Designing a minibinder against a Marinomonas cytochrome c5 family protein

The target, a cytochrome c5 family protein from Marinomonas: MHSQAANADAPHNNQSTKPYKGRAVEQIYNTYCIACHMSGVAGAPRFGHAEDWQPHVDKGIEVLLEHVITGFKAMPPRGICSDCSDEELLHTIHYMIDQSQ

The starting binder, 92 residues long: SNAELYRRMQGLSDEERKVEELKYKAIMIRSFLESPGMKDTPEVRRLRRELERLDREFNRADRRGELSLSKFARFVIRFQEILLRGVEVMRQ

Predicted starting complex, target first:
Amino acid sequence: MHSQAANADAPHNNQSTKPYKGRAVEQIYNTYCIACHMSGVAGAPRFGHAEDWQPHVDKGIEVLLEHVITGFKAMPPRGICSDCSDEELLHTIHYMIDQSQ
Amino acid sequence: SNAELYRRMQGLSDEERKVEELKYKAIMIRSFLESPGMKDTPEVRRLRRELERLDREFNRADRRGELSLSKFARFVIRFQEILLRGVEVMRQ
């Protein structure tokens, strides 16, 4: 359990508490994700199709991030972006889900 | 398989990892250009041939130890250009 020293005064959400300083998420998507997620290659949830994403959203963002980091079914670890940070991946997941609603 | 990919990536240097990453990106672009949603047009067939030619060139340079930093960067750009051209075709 990654219980940081967040105390009773801290907000009770999982959103980042620091400014995002990674690459533009559109750039990450266009470089590493679009080949599979635009058309649904190998069962990838399709960008822009809410119905594809709902089962994944239902699992929770933390589970989605873990699956992206380690790989999940046909999705390779980190979407083959070995130099993408966990924060960059998290923001890219949010981008794809937001754009798929 | 992802298990095979994960095992192969373990123990690689940063540079070796980037080369493996680009090899898998080429596979992913091929799958995209051959996906059911991609129309079988002369332009798409040309993109597939360009991809195969580029992939052979990249793998040959890698096998011969001829991948300087600048050559690798140019391969990255060329693969990305093919991908984005395919994206444009699919959006039509």
């Amino acid at each position: 359990m990654h219980s940081q020293a967040a105390n009773a005064d801290a907000p009770h959400n999982n959103q980042s508490t620091k400014p995002y300083k990674g690459r533009a998420v559109e750039q990450i998507y266009n470089t590493y994700c679009i080949a599979c997620h635009m058309s649904g290659v190998a069962g990838a949830p399709r960008f822009g199709h809410a119905e594809d994403w709902q089962p994944h959203v239902d699992k929770g963002i933390e589970v989605l991030l873990e699956h992206v980091i380690t790989g999940f079914k046909a999705m390779p670890p980190r979407g083959i972006c070995s130099d993408c940070s966990d924060e960059e991946l998290l923001h890219t997941i949010h981008y794809m889900i937001d754009q798929s609603q | 398989s992802n298990a095979e990919l994960y095992r192969r990536m373990q123990g690689l240097s940063d540079e070796e990892r980037k080369v493996e990453e680009l090899k898998y990106k080429a596979i992913m672009i091929r799958s995209f250009l051959e996906s059911p949603g991609m129309k079988d047009t002369p332009e798409v067939r040309r993109l597939r041939r360009e991809l195969e030619r580029l992939d052979r060139e990249f793998n040959r340079a890698d096998r011969r130890g001829e991948l300087s930093l600048s050559k690798f960067a140019r391969f990255v750009i060329r693969f990305q250009e093919i991908l984005l051209r395919g994206v444009e075709v699919m959006r039509q």

The site includes a largely hydrophobic stretch at target I34, A35, C36 and M38, and a loop carrying target P76, P77, I80, S82 and D83. Binder helix 1 sits by the prolines, helix 4 lies along the hydrophobic stretch, and helix 2 runs from that stretch to target D83. All structures and binding effects here are predictions, so they may be mistaken. Each mutant is built on the current lead, initially the starting binder, and substitutions always refer to the binder.

The predicted binding call for E21I with F32W is a large loss. In the lead, binder E21 rests on target I80 and hydrogen bonds to the backbone of target S82, while binder F32 covers target A35 and M38. The mutant cannot be placed reliably. Isoleucine cannot make that hydrogen bond and tryptophan may be too bulky, so either could be responsible.

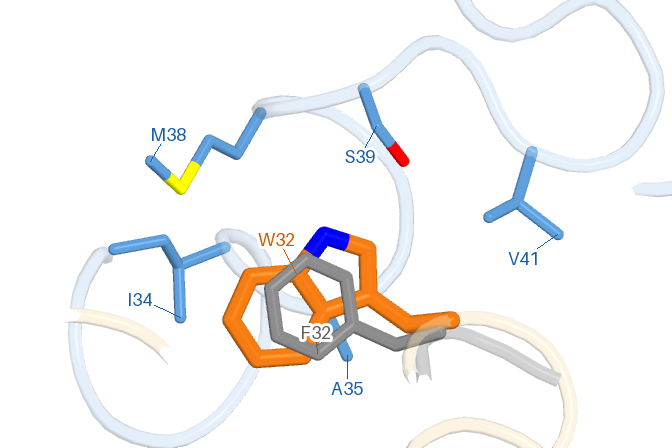
F32W overlaid on the earlier pose near target A35 and M38, with the old side chain gray, the new one orange and target residues blue. The close-ups each come from a single predicted structure, whose polar contacts are dashed; the text goes by what most predictions agree on, which may be fewer bonds.

With K18I and E21K in place, predicted binding falls sharply, and no convincing complex emerges. Binder K18 normally forms a salt bridge with target D83, close to where binder E21 bonds to target S82. Removing one charge and reversing the other plausibly dismantles this polar attachment. The starting binder remains the lead.

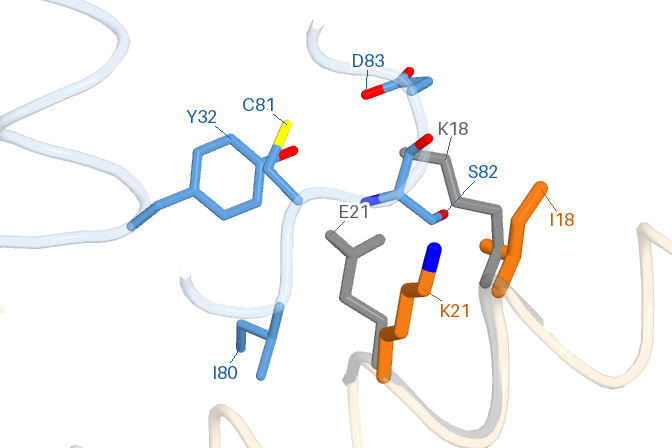
E21K and K18I overlaid on the earlier pose, beside target I80, S82 and D83.

A3R, Y24I and S70E together are likely an improvement, and this mutant becomes the current lead. Binder Y24 only grazes target I80, whereas I24 packs against it, which may reflect a better fit between two aliphatic side chains. Binder R3 gains a faint touch on target T70, and binder position 70 has no stable contact before or after. The isoleucine is the most visible explanation, but it is not tested alone.

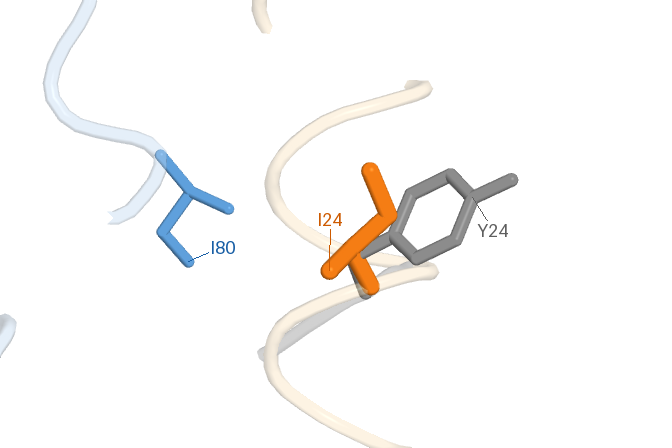
Y24I next to target I80.

Introduce I24Y, S31V and P42E and what you get is a decline in predicted binding. The restored binder tyrosine lies against target P76 as well as I80, binder V31 turns a glancing contact with target V41 into packing, and binder position 42 stays out of the interface. However, binder M28 loses its packing on target I80. The added contacts may come at the expense of a more useful one, and the lead keeps I24.

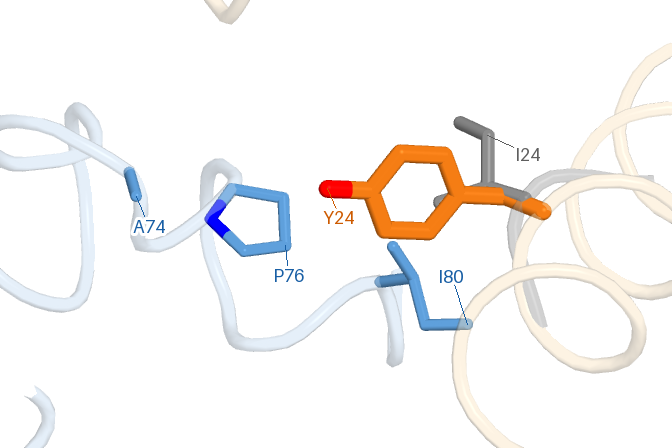
I24Y among target A74, P76 and I80.

With E21Q and M90I in place, the target is predicted to be engaged far worse than by the current lead. Binder E21 had packed on target I80 and S82, hydrogen bonding to both the serine's backbone and its side chain, and binder M90 had leaned on target M38 and S39. The mutant has no dependable pose. Glutamine may be a poorer acceptor than the carboxylate, or isoleucine may lack methionine's reach.

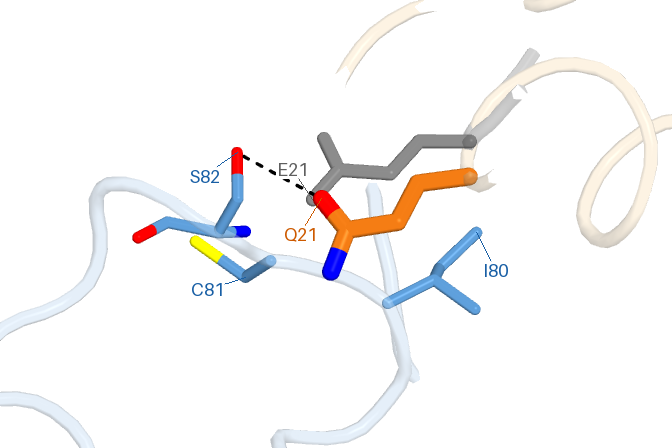
E21Q beside target I80, C81 and S82.

For R8Y with S31A, the computed verdict is a gain, and both are carried forward. Binder position 8 has no lasting target contact as either residue, and binder position 31 only brushes target V41 either way. The contacts do not explain this result. Alanine favors helices more than serine does, so a steadier helix 2 is one possibility.

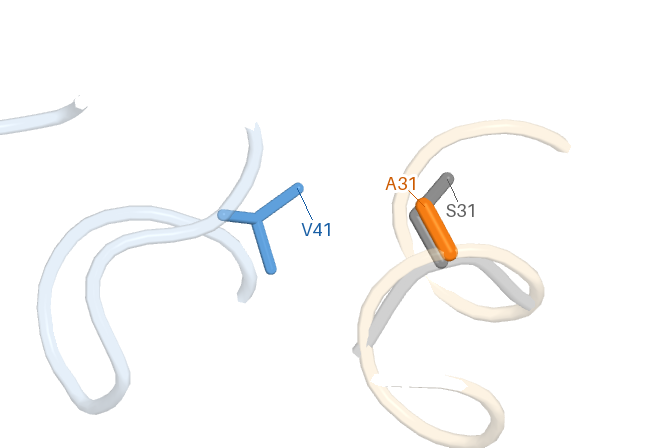
S31A next to target V41.

Once E21I and L84Y are in, modelled binding drops steeply. Binder I21 still packs on target I80, but the hydrogen bonds to target S82 disappear. Binder R17 also leaves that serine, and binder K18 loses its salt bridge to target D83. Binder Y84 packs on target N30, which the leucine hardly reached, but that does not rescue the mutant. This suggests that the glutamate helps hold its polar neighbors in position.

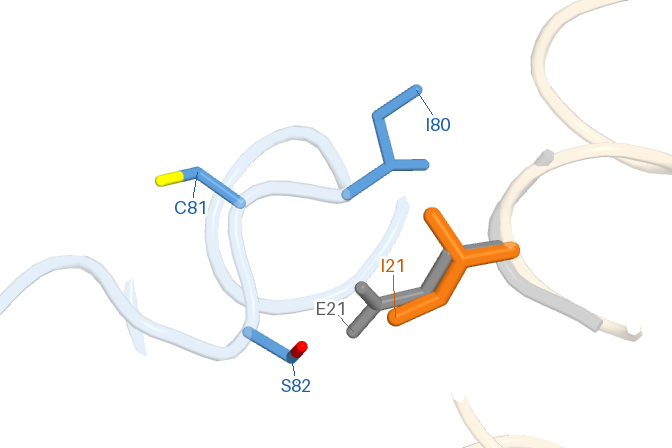
E21I with target I80, C81 and S82.

F32Q plus L83P is likely a major setback, and the complex cannot be modelled with confidence. In the lead, binder F32 covers target A35, M38 and S39, and binder L83 sits on target I34 and A35. Glutamine puts a polar group on a greasy surface, while proline probably distorts helix 4. Neither is kept.

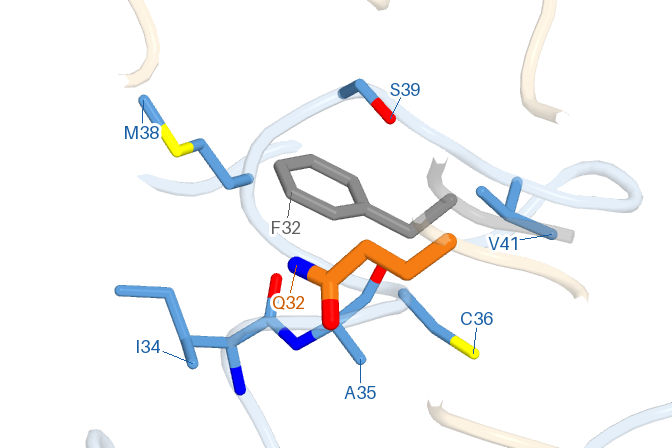
F32Q superimposed on the earlier pose, near target A35, M38 and S39.

Make N2I and V76A and you get an improvement in predicted binding, giving a new lead. Binder N2 had touched target G71 and hydrogen bonded to the backbone of target K73 and M75. Binder I2 gives up those bonds and packs on target G71 and M75, while binder I24 picks up target P76. Binder position 76 makes no steady contact in either form. Hydrogen bonds near a chain end may be worth little when water competes for them, although an indirect contribution from V76A cannot be excluded.

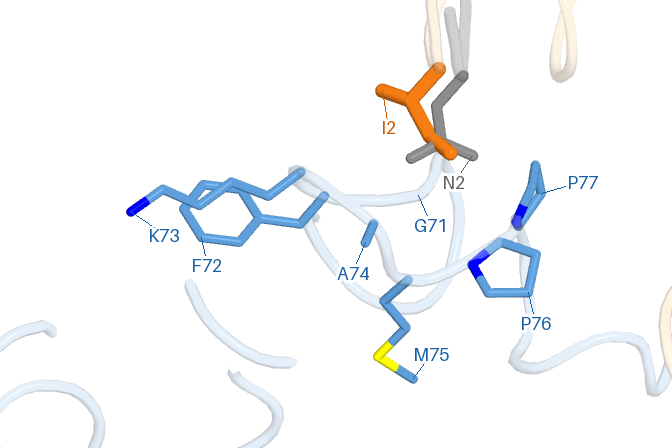
N2I against the target loop from G71 to P77.

Carrying F32V and R91F, the binder is expected to engage the target far less well than the current lead does. Both original residues pack on target M38, with binder F32 also reaching target A35 and S39. There is no trustworthy new pose to inspect. Valine may be too short to replace the ring, and a phenylalanine at the end of helix 4 apparently offers no rescue.

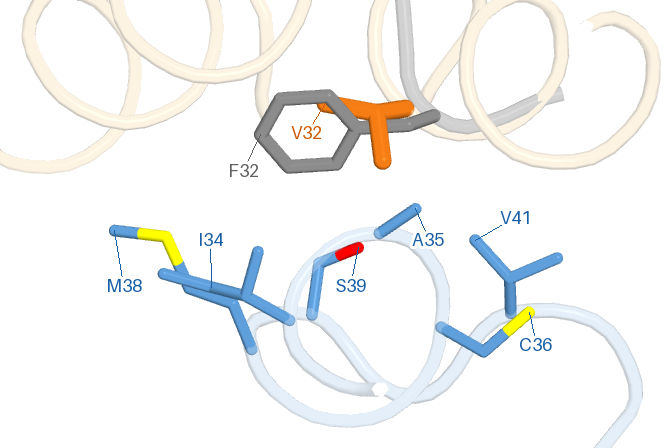
F32V overlaid on the earlier pose, with target A35, M38 and V41.

The prediction for Y6F with K18Q is a heavy loss, with no well-defined binding mode. Binder Y6 had rested on target T70 and P77, and binder K18 had paired with target D83. Both substitutions look mild, but one removes a hydroxyl and the other a charge. The missing salt bridge is the easier explanation, though the pair does not separate them.

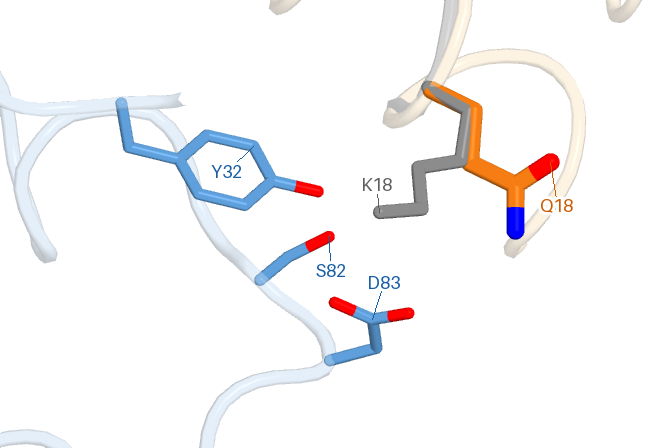
K18Q placed on the earlier pose, near target Y32, S82 and D83.

With K18Q, S35N and V87L in place, computed binding falls a long way and the pose becomes uncertain. In the lead, binder S35 only skims target S39 and V41, while binder V87 fits against target I34 and M38. Again the lysine that pairs with target D83 is gone, which strengthens the case for that charge, although leucine could also crowd the valine's site.

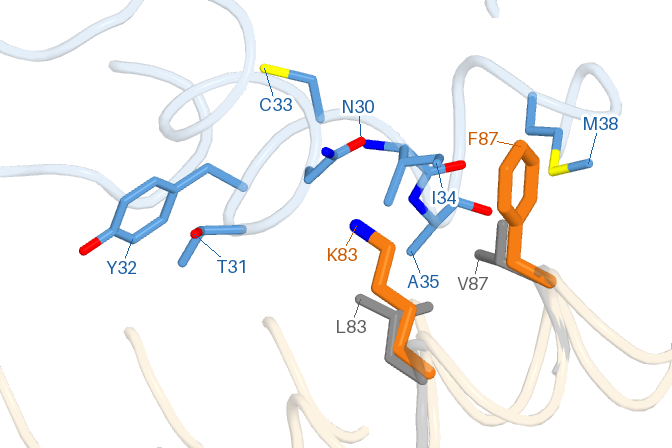
K18Q and target Y32, S82 and D83, with this mutant overlaid on the earlier pose.

I24N, L83K and V87F are likely a severe step back, and no reliable complex is found. All replace aliphatic packing residues: binder I24 on target P76 and I80, binder L83 on target I34 and A35, and binder V87 on target I34 and M38. Burying an amide or a charge there is probably costly, and phenylalanine may not fit where valine does.

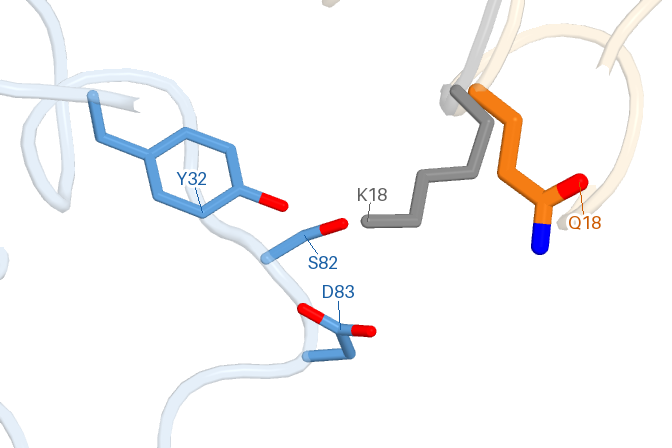
L83K and V87F superimposed on the earlier pose, by target I34, A35 and M38.

Put in M28V and L84A and the result is a steep decline in expected binding. Binder M28 had spanned target C36 and I80, linking the two parts of the site, whereas binder L84 had hardly touched target N30. The new contacts cannot be assigned with confidence, but a short, branched valine seems unlikely to cover the same distance as methionine.

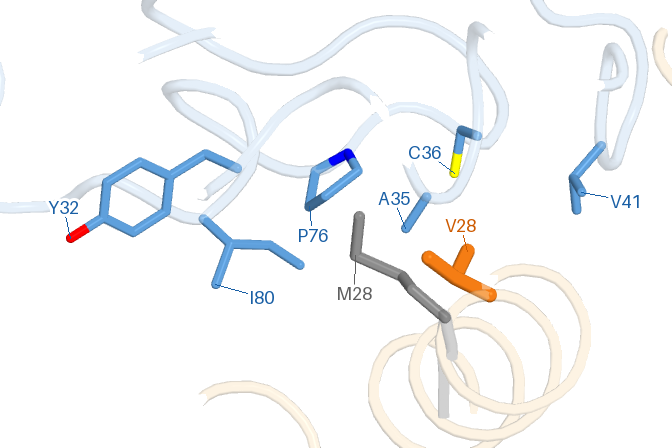
M28V among target A35, C36, P76 and I80.

With R17I and F32Y, modelled engagement is much poorer than for the current lead, and the binder finds no clear position. Binder R17 had packed on target S82. Tyrosine keeps the ring of binder F32 but adds a hydroxyl, which may be unwelcome around target A35 and M38. Losing the arginine could matter just as much.

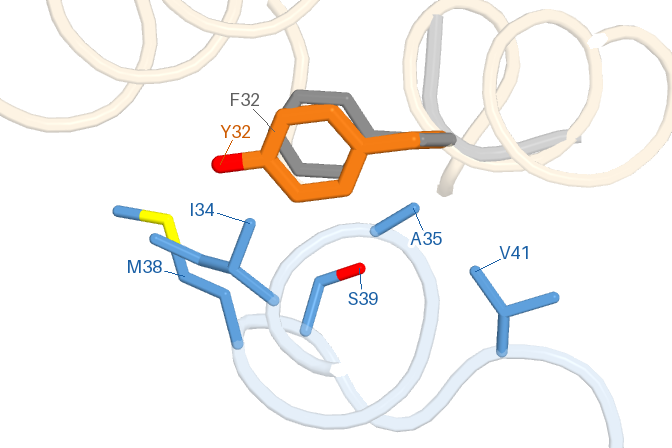
F32Y overlaid on the earlier pose, beside target A35, M38 and S39.

The binding call for I2N with I24Y, both returns to starting residues, is a predicted loss. Binder N2 recovers its hydrogen bonds to the backbone of target K73 and M75, and packs on target G71 and P77. Binder Y24 contacts target P76 and I80 just as the isoleucine does, but binder Y6 slips off target T70. This fits a preference for isoleucine at one or both positions, and the lead keeps both.

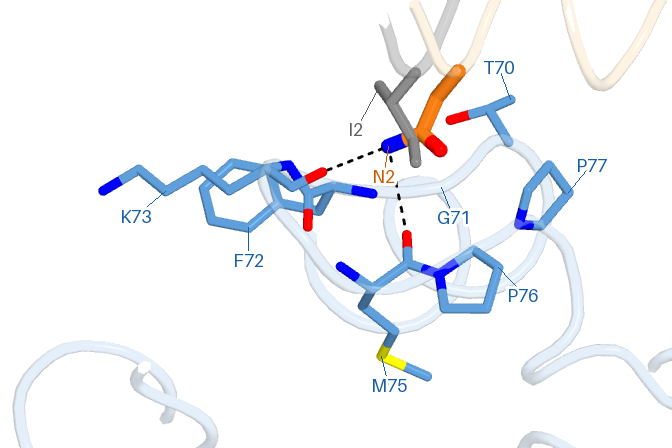
I2N near target G71, K73, M75 and P77.

With Y6L and V87W in place, predicted binding plunges, leaving no credible pose. Leucine removes the binder ring that lay on target T70 and P77, and aromatic rings often stack well on proline. Tryptophan asks for much more room than binder V87 occupied beside target I34 and M38. Either change could account for the result.

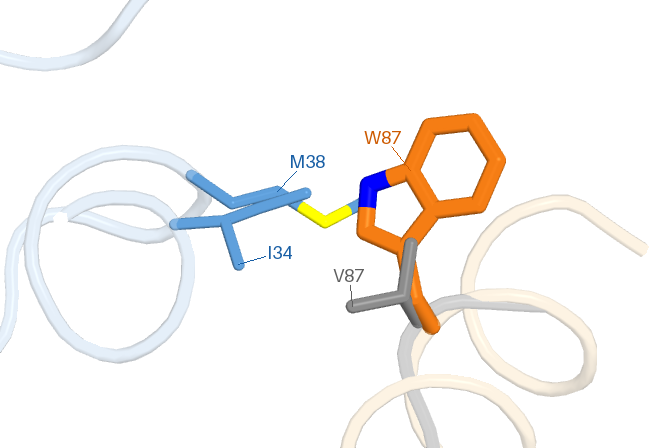
V87W placed on the earlier pose, next to target I34 and M38.

I29V with L83P is likely a large setback, and the binder's placement is unresolved. Binder I29 had only a marginal contact with target A35, while binder L83 packed on target I34 and A35. Proline is the stronger suspect, since it both shrinks that side chain and removes a backbone hydrogen bond donor within helix 4.

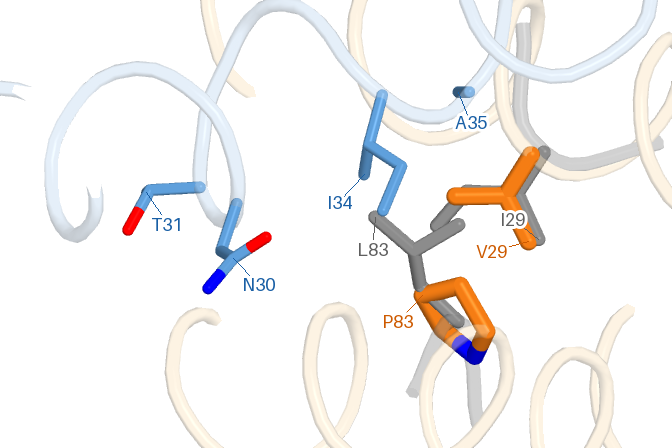
L83P and I29V overlaid on the earlier pose, with target N30, T31, I34 and A35.

The best design overall is the lead formed by adding N2I and V76A to the earlier A3R, Y24I, S70E, R8Y and S31A. It is predicted to bind far better than the starting binder, and its interface is modelled with confidence.

Its sequence is: SIRELYRYMQGLSDEERKVEELKIKAIMIRAFLESPGMKDTPEVRRLRRELERLDREFNRADRRGELSLEKFARFAIRFQEILLRGVEVMRQ

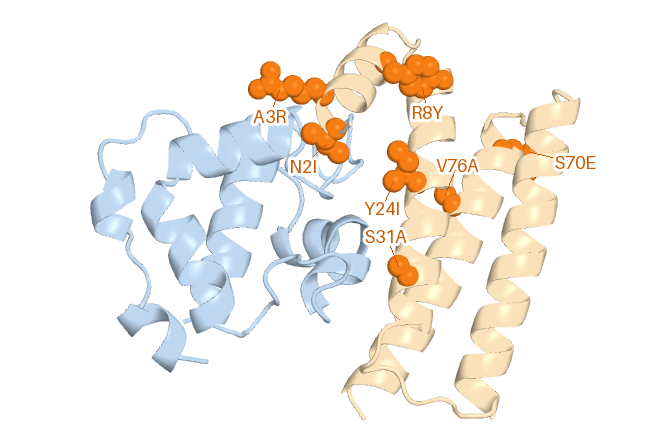
The whole final complex, with the target pale blue, the binder pale orange and side chains that differ from the start as orange spheres.

The predictions favor a closely fitted hydrophobic face with a polar anchor at one end. For the anchor, keep a glutamate at binder position 21 to bond with target S82, a lysine at 18 to pair with target D83, and binder R17 alongside. For the face, they favor a long, flexible binder M28 across target C36 and I80, a plain phenyl ring at binder F32, and aliphatic binder L83 and V87 over target I34, A35 and M38, flanked by binder M90 and R91. Binder L5 and Y6 cover the target's prolines, and binder K25 and Q80 bond to the backbone of target T31 and N30, though of these only Y6 is varied.

The predicted gains come around this core, with isoleucine at binder positions 2 and 24 against the target loop and alanine at 31 by target V41. Because the substitutions always arrive in groups, each individual preference is an inference. Taken together, the predictions argue against neutralizing or reversing the anchor's charges, putting polar groups on the hydrophobic face, shortening binder M28, replacing binder F32, enlarging binder V87, or placing proline in helix 4.